Side-chain swaps in a minibinder against RlpA

The target was the bacterial probable endolytic peptidoglycan transglycosylase RlpA.

Target sequence: MRFFVLALVVGLTGCRTTRGSGDGLGEGLASFYGKELHGRPTASGEPFDKEAFTAAHRTLPFGACVLVTVLASGATVEVRVNDRGPFVAGRIIDVSEAAARTLGFIDAGVARVRLRRCD

Starting binder sequence: MKELFKKLIELAKGNPELLEKIYEAMEEYIKKHGKEISEEDKDAFYDLFEELKIIIAKLREEQLNQ

Structure prediction before any mutation:
């Protein structure tokens, strides 16, 4: 009986504590940078590279790793924050062209996403 | 058009809500009229847009630290 209870606690701890802790960064709209911005400075000072997996976020530290998941498809990509913005209501992240292509929303121009910190 | 946005940003300094409206206007201008901007004017325009992002980010960061 004590052995059985211990095994149950370990299983629950392993499933919940690594995924559901307050890593949630919210849901909202994502868009992506136009190619005309390639090579231009970002707020971090790093040049924007449309082929790098990077993003703009209002408040996350530069260098932060973010998992971006498209709600409709479940497509997910990791991006690194190197810029500020977007400053448009309802839009919570702008990603590079490469990230948007991987996420499958280039043609739509926007997607609803969920954001999480990477571990 | 760059000089207009530059003046608006200067007048709105210290007011993040107004600066964010200017950001939206600049972004919309790029979408609607970007093809009409010469390549040379695009450089100056996008540099101003990035400066605006930095200004807004600093003001909002200061609000979060209150």
């Amino acid at each position: 009986m004590r052995f059985f209870v211990l095994a149950l606690v370990v299983g629950l701890t392993g499933c919940r504590t690594t995924r559901g802790s307050g890593d949630g960064l919210g849901e909202g709209l994502a868009s992506f940078y136009g190619k005309e911005l390639h090579g231009r400075p970002t707020a971090s000072g790093e040049p924007f590279d449309k082929e790098a997996f990077t993003a703009a976020h209002r408040t996350l530290p530069f260098g932060a790793c973010v998992l971006v998941t498209v709600l409709a498809s479940g497509a997910t990509v990791e991006v690194r924050v190197n810029d500020r913005g977007p400053f448009v209501a309802g839009r919570i992240i702008d990603v590079s062209e490469a990230a948007a292509r991987t996420l499958g929303f280039i043609d739509a121009g926007v997607a609803r996403v969920r954001l999480r910190r990477c571990d | 058009m760059k000089e207009l946005f530059k003046k608006l940003i200067e007048l709105a300094k210290g007011n993040p809500e107004l600066l964010e409206k200017i950001y939206e206007a600049m972004e919309e201008y790029i979408k609607k009229h970007g093809k009409e901007i010469s390549e040379e004017d695009k450089d100056a325009f996008y540099d101003l847009f990035e400066e605006l992002k930095i200004i807004i980010a600093k003001l909002r960061e200061e609000q979060l630290n209150q």

All structures and changes in binding were computational predictions, untested by measurement.

The first variant carried Y23F and Y46H. Binder Tyr23 had packed against target Pro86, Phe87 and Val88, and binder Tyr46 against target Glu36, Leu37 and Arg40. It ranked far lower than the starting design, which remained the reference. No reliable pose emerged; the lost hydroxyl at 23 or the smaller ring at 46 may have weakened the fit.

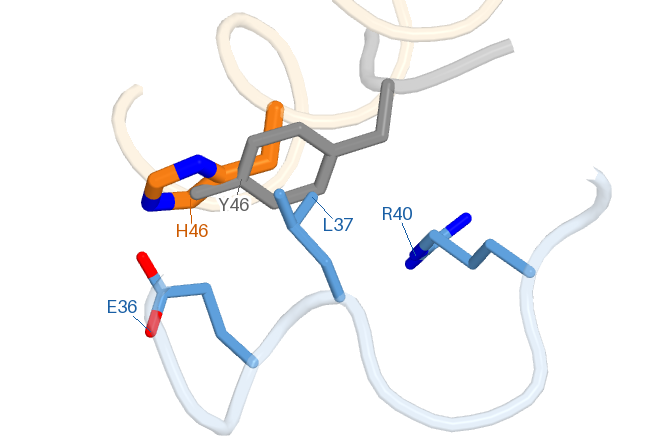
Y46H beside target Glu36, Leu37 and Arg40, with the old side chain gray, the new one orange and target residues blue. Throughout, dashed lines are the polar contacts of just the one model drawn; the text follows the consensus of the predictions, so the two can differ.

E27Y and Y46W replaced the binder's Glu27, salt-bridged to target Arg91 and close to target Asp94, and its Tyr46 against target Leu37. Predicted binding was much weaker, and the binder's placement was uncertain. Tyrosine cannot keep an ion pair, and tryptophan may have been an awkward fit.

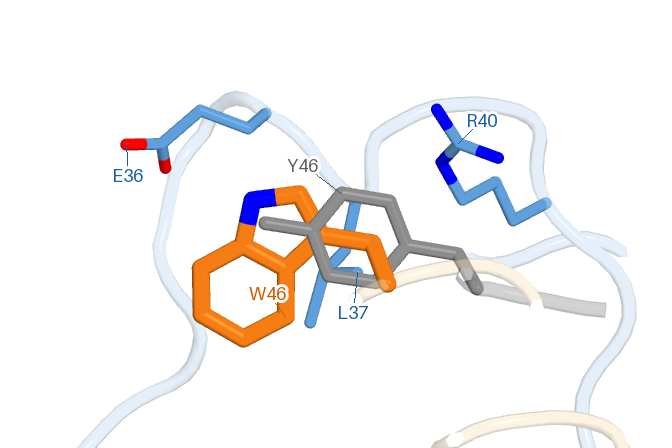
Y46W beside target Glu36, Leu37 and Arg40.

Y46Q again altered that tyrosine, while L64W changed a binder leucine resting on target Thr59. This variant ranked lower and had no dependable pose. Glutamine plausibly lacked the flat surface that tyrosine offered target Leu37 and Arg40, though the added tryptophan could also have contributed.

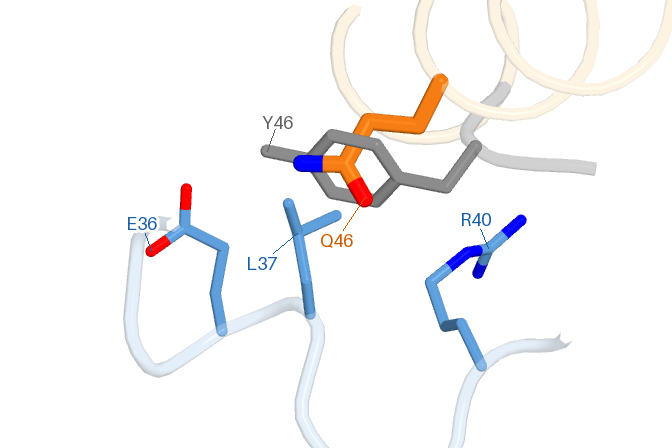
Y46Q beside target Glu36, Leu37 and Arg40.

K31Y and I54Y replaced binder Lys31, near the similarly charged target Arg91, and binder Ile54, which lay against target Ala43. Predicted binding weakened, with no clear docking arrangement. Any relief of repulsion was apparently insufficient, perhaps because a ring at 54 was too bulky.

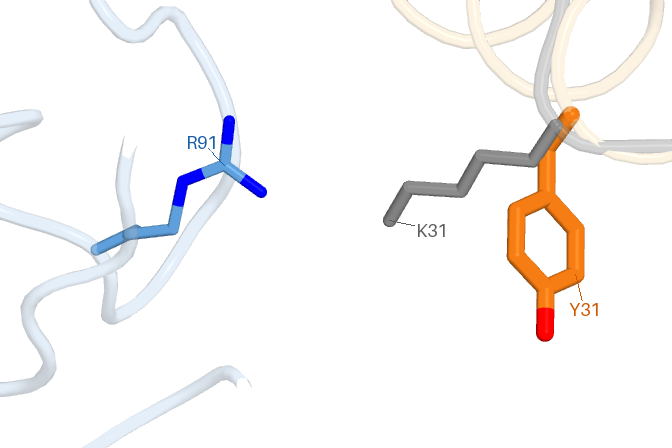
K31Y near target Arg91, with the variant laid onto the earlier design's pose.

Next came Y23V and A57M. Binder Tyr23 had covered the target's Pro86–Val88 loop, and binder Ala57 had touched target Arg84. The ranking fell steeply and the pose was unresolved. Valine may have been too short to cover the loop, or methionine too long for the alanine's space.

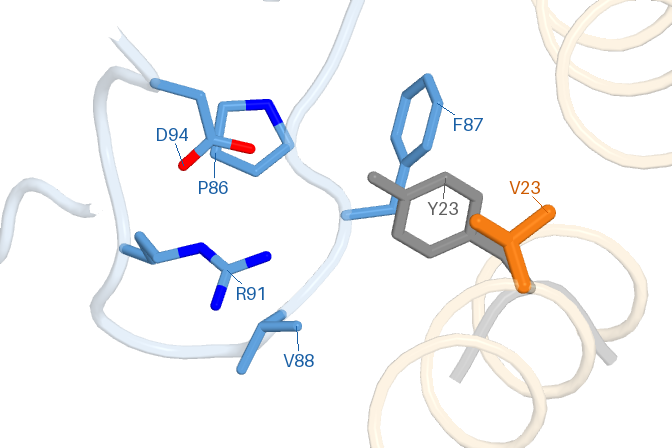
Y23V with target Pro86, Phe87, Val88, Arg91 and Asp94.

Y23F and E24F changed neighboring binder residues on that loop, where Glu24 had packed against target Val88. The variant ranked far below the reference and could not be placed reliably. Keeping a ring at 23 was not enough, at least with a second ring beside it.

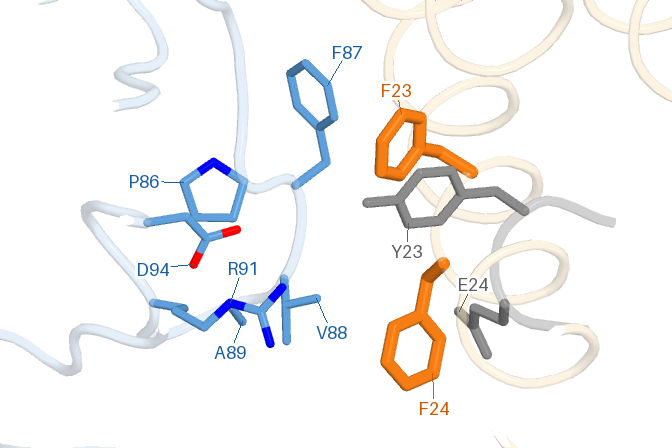
Y23F and E24F with target Pro86 to Ala89, Arg91 and Asp94.

E20L and E50A removed two binder acids. Glu20 had touched target Phe87; Glu50 had packed on target Pro41 and Thr42 and hydrogen-bonded to the Ala43 backbone, close to the target's acidic Asp83. Predicted binding was essentially unchanged. Binder Leu20 kept the Phe87 contact, while Ala50 only grazed target Arg40 and Pro41. Relief of repulsion may have offset the lost packing and hydrogen bond.

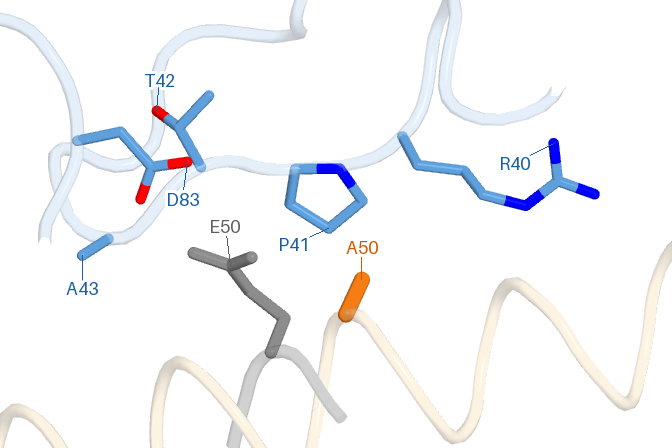
E50A with target Arg40 to Ala43 and Asp83.

I54L and I56L altered the binder isoleucines lying against target Ala43 and Phe87, respectively. The ranking held about level, so the reference stayed. Each leucine kept its predecessor's partner, suggesting that these sites tolerated different branching at the same size and hydrophobicity.

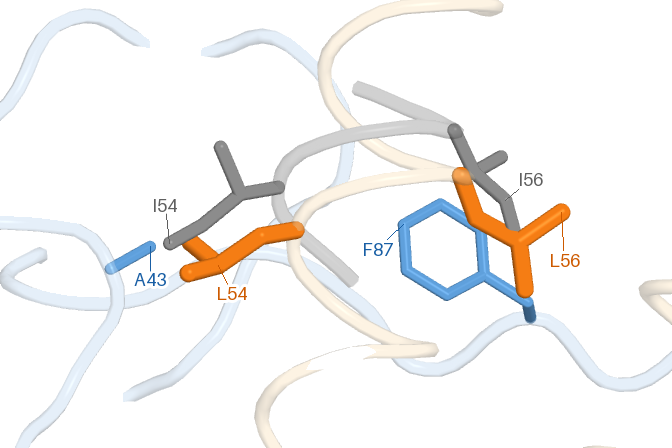
I54L and I56L beside target Ala43 and Phe87.

E24D shortened the binder glutamate on target Val88, and K31A trimmed the binder lysine near target Arg91. This pair ranked lower, without a trustworthy pose. Aspartate brings its charge closer to the backbone and favors helices less, which might have outweighed removing the repulsion.

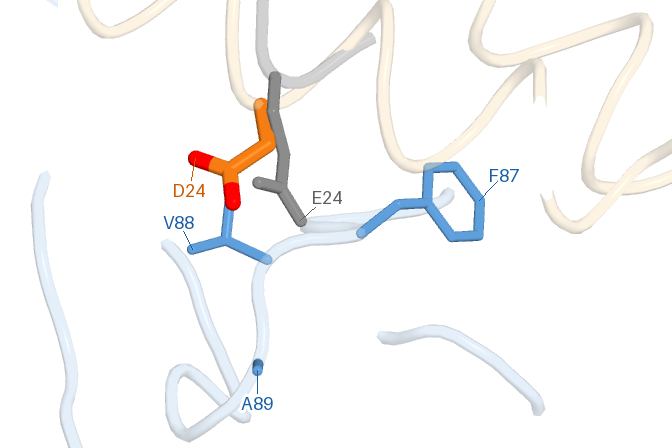
E24D beside target Phe87, Val88 and Ala89.

In E24L with I56Q, the original binder residues had touched target Val88 and Phe87, respectively. Much weaker binding was predicted, and no pose was convincing. A polar amide at 56 probably suited the phenyl ring poorly, although the leucine's effect could not be separated.

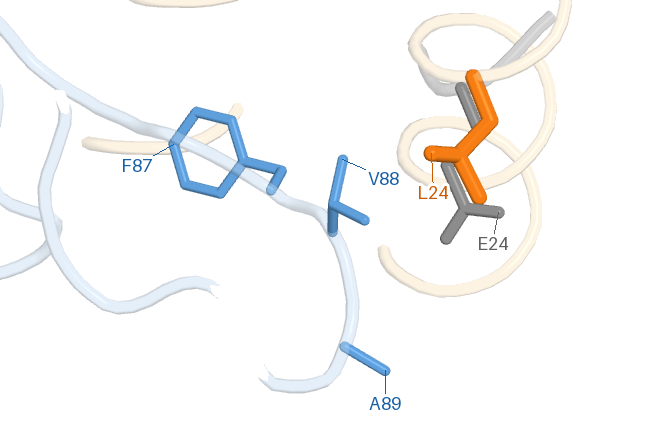
E24L near target Phe87, Val88 and Ala89, with the variant laid onto the earlier design's pose.

E24I revisited the contact with target Val88, alongside K53Q. Binder Lys53 had both salt-bridged to target Asp83 and packed against target Phe87. The variant ranked far lower and its placement was unclear. Loss of the ion pair was a plausible cause, since glutamine is uncharged.

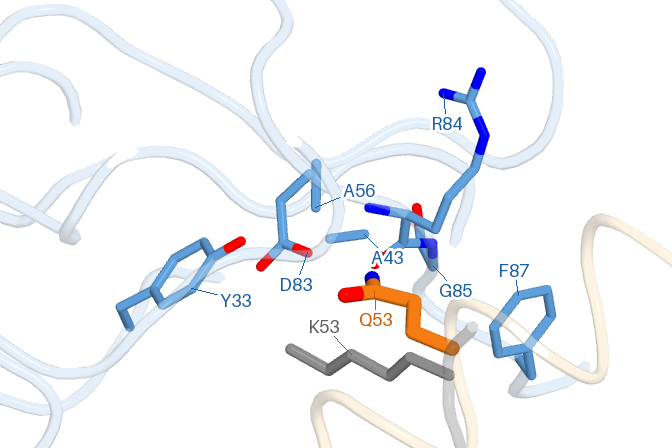
K53Q near target Tyr33, Asp83, Arg84 and Phe87, with the variant laid onto the earlier design's pose.

E27M and A57G replaced the binder's salt-bridge partner for target Arg91 and its methyl group against target Arg84. Predicted binding dropped sharply, again without a settled pose. Methionine could not supply the charge, and glycine may have loosened the helix.

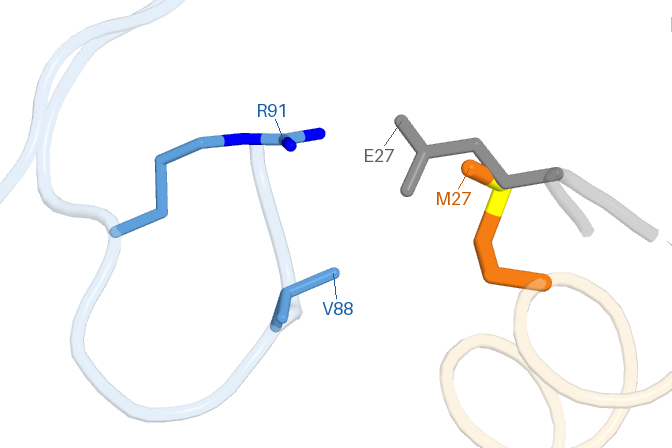
E27M beside target Val88 and Arg91.

D47T and E50V changed binder Asp47, which had only brushed target Pro41, and binder Glu50, which had lain on target Pro41 and Thr42 near Asp83. This variant ranked far higher and became the reference. Binder Thr47 hydrogen-bonded to target Arg40, and Val50 packed against target Arg40 and Pro41. Valine probably removed the repulsion with Asp83 while offering more nonpolar surface than alanine had, though the credit belonged to the pair.

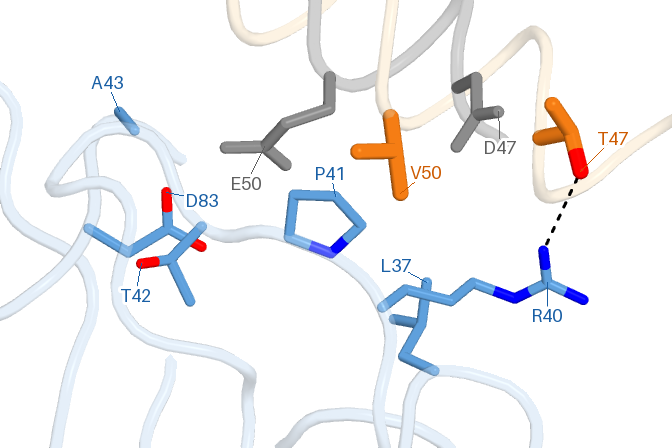
D47T and E50V with target Leu37, Arg40 to Ala43 and Asp83.

On that background, E24V replaced the binder glutamate against target Val88, and I55E a binder isoleucine with no steady target contact. Predicted binding was stronger, and both swaps were carried into the new reference. Val24 barely reached target Phe87 and Val88, and Glu55 made no lasting contact. However, binder Tyr23 regained target Pro86, which the previous step had lost, binder Phe49 met target Leu37, and binder Val50 shifted from target Arg40 to Thr42. Thr47 lost its hydrogen bond. The benefit may have come indirectly, through better seating of the helices.

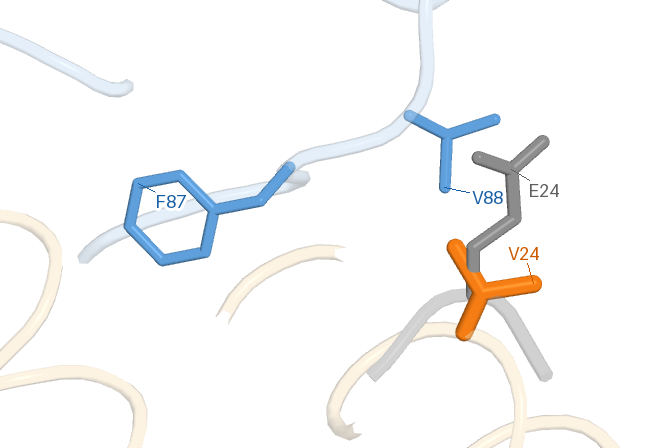
E24V beside target Phe87 and Val88.

K42E reversed a binder charge near target Arg40, while A57G removed the methyl touching target Arg84. The variant ranked far lower. The binder shifted: Glu42 merely grazed target Phe3, Gly57 scarcely touched Arg84, and binder Tyr23 left target Pro86 and Val88. The reversed charge found no partner in Arg40, and glycine likely gave up useful packing.

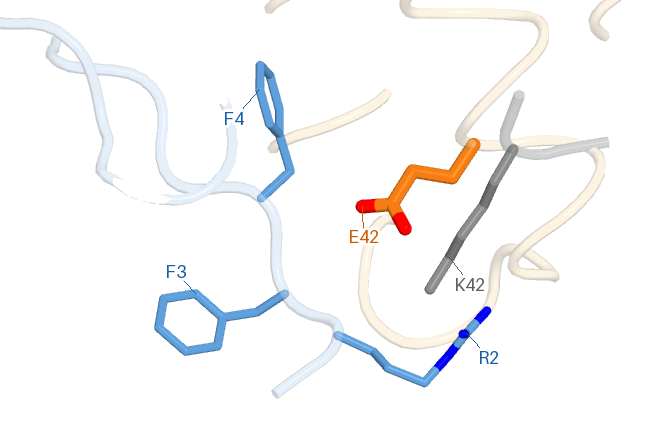
K42E near target Arg2, Phe3 and Phe4, with the old binder laid onto the new pose.

K42D and A57E put acids at the same binder positions, previously near target Arg40 and Arg84. Predicted binding was far weaker. Asp42 made no steady contact, although Glu57 packed on target Ala43 and salt-bridged to Arg84. The pose moved and binder Tyr23 again lost target Pro86 and Val88, suggesting that the new ion pair did not repay the disturbed packing.

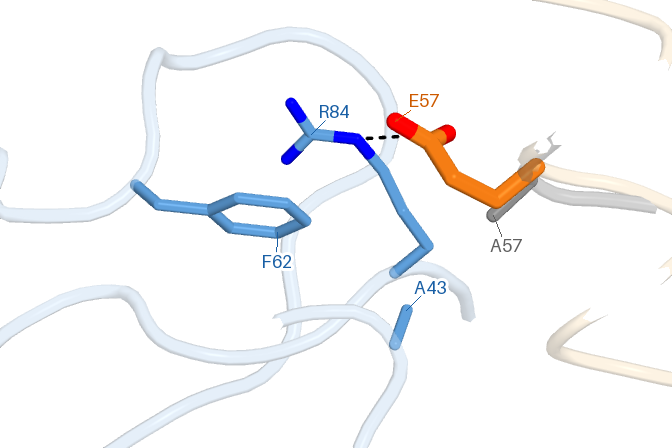
A57E with target Ala43, Phe62 and Arg84, with the old binder laid onto the new pose.

D43E lengthened the binder acid paired with target Arg40, and V50S replaced the valine on target Pro41 and Thr42. The result ranked below the reference. Glu43 kept the salt bridge, but Ser50 packed only against Arg40, and binder Phe49 and Lys53 lost target Leu37 and Phe87, respectively. Serine was probably too small and polar to fill the valine's place.

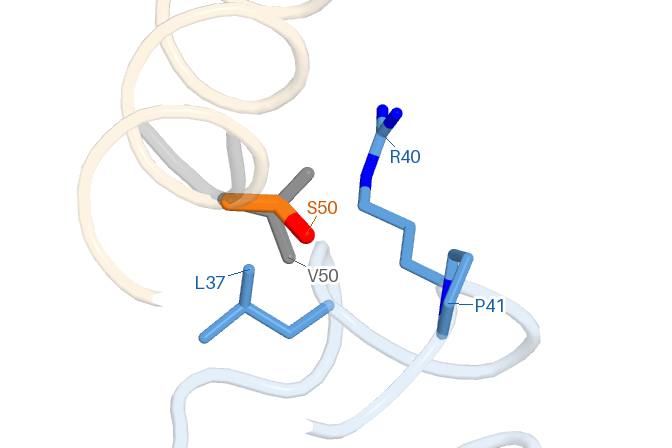
V50S with target Leu37, Arg40 and Pro41, with the old binder laid onto the new pose.

K35L removed a binder lysine near the target's own Lys35, and I56V shortened the binder isoleucine on target Phe87. Binding was predicted to be much weaker. Leu35 had no stable contact and Val56 still touched Phe87, but binder Tyr23 lost target Pro86 and Val88, and binder Tyr46 lost target Leu37. The local contacts did not explain so large a drop.

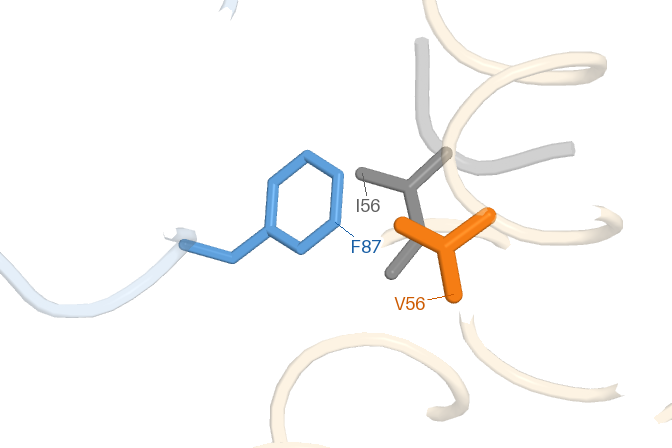
I56V beside target Phe87.

Y23F and V24A trimmed the binder tyrosine spanning target Pro86 to Val88 and the valine skimming that loop. The ranking dropped a long way. In a shifted pose, Phe23 retained only target Phe87, while Ala24 remained marginal. Every variant containing Y23F had fared poorly, hinting that the hydroxyl helped seat the ring, though that swap was never isolated.

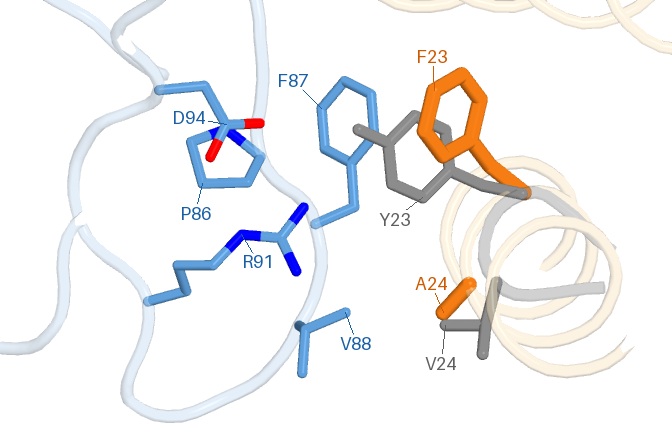
Y23F and V24A with target Pro86, Phe87, Val88, Arg91 and Asp94.

The best design combined E24V, D47T, E50V and I55E. It ranked far higher than the start and had a confidently predicted interface.

Final binder sequence: MKELFKKLIELAKGNPELLEKIYVAMEEYIKKHGKEISEEDKDAFYTLFVELKIEIAKLREEQLNQ

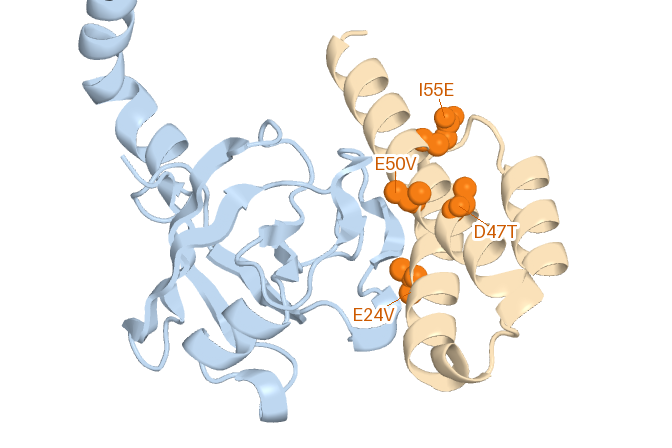
The final complex, with the target pale blue, the binder pale orange and side chains that differ from the start as orange spheres.

The predictions favored a binder that covered two target patches. On the Pro86–Val88 loop, they favored tyrosine at binder position 23, with isoleucine or leucine at 56 against Phe87. On the stretch from Leu37 to Ala43, they favored Tyr46 and Phe49, a compact hydrophobe such as valine at 50, and isoleucine or leucine at 54. Threonine at 47, valine at 24 and glutamate at 55 accompanied the gains without strong final contacts of their own.

The favored charges were binder Glu27 for target Arg91, an acid at 43 for target Arg40, and binder Lys53 for target Asp83, with alanine kept at 57 against target Arg84. The predictions disfavored replacing Tyr23, Tyr46 or Ala57, neutralizing Glu27 or Lys53, placing serine at 50, and using a smaller or polar residue at 56. Variants that removed the like charges at binder positions 31, 35 and 42 also ranked lower. Because all swaps came in pairs, each of these preferences remained an inference.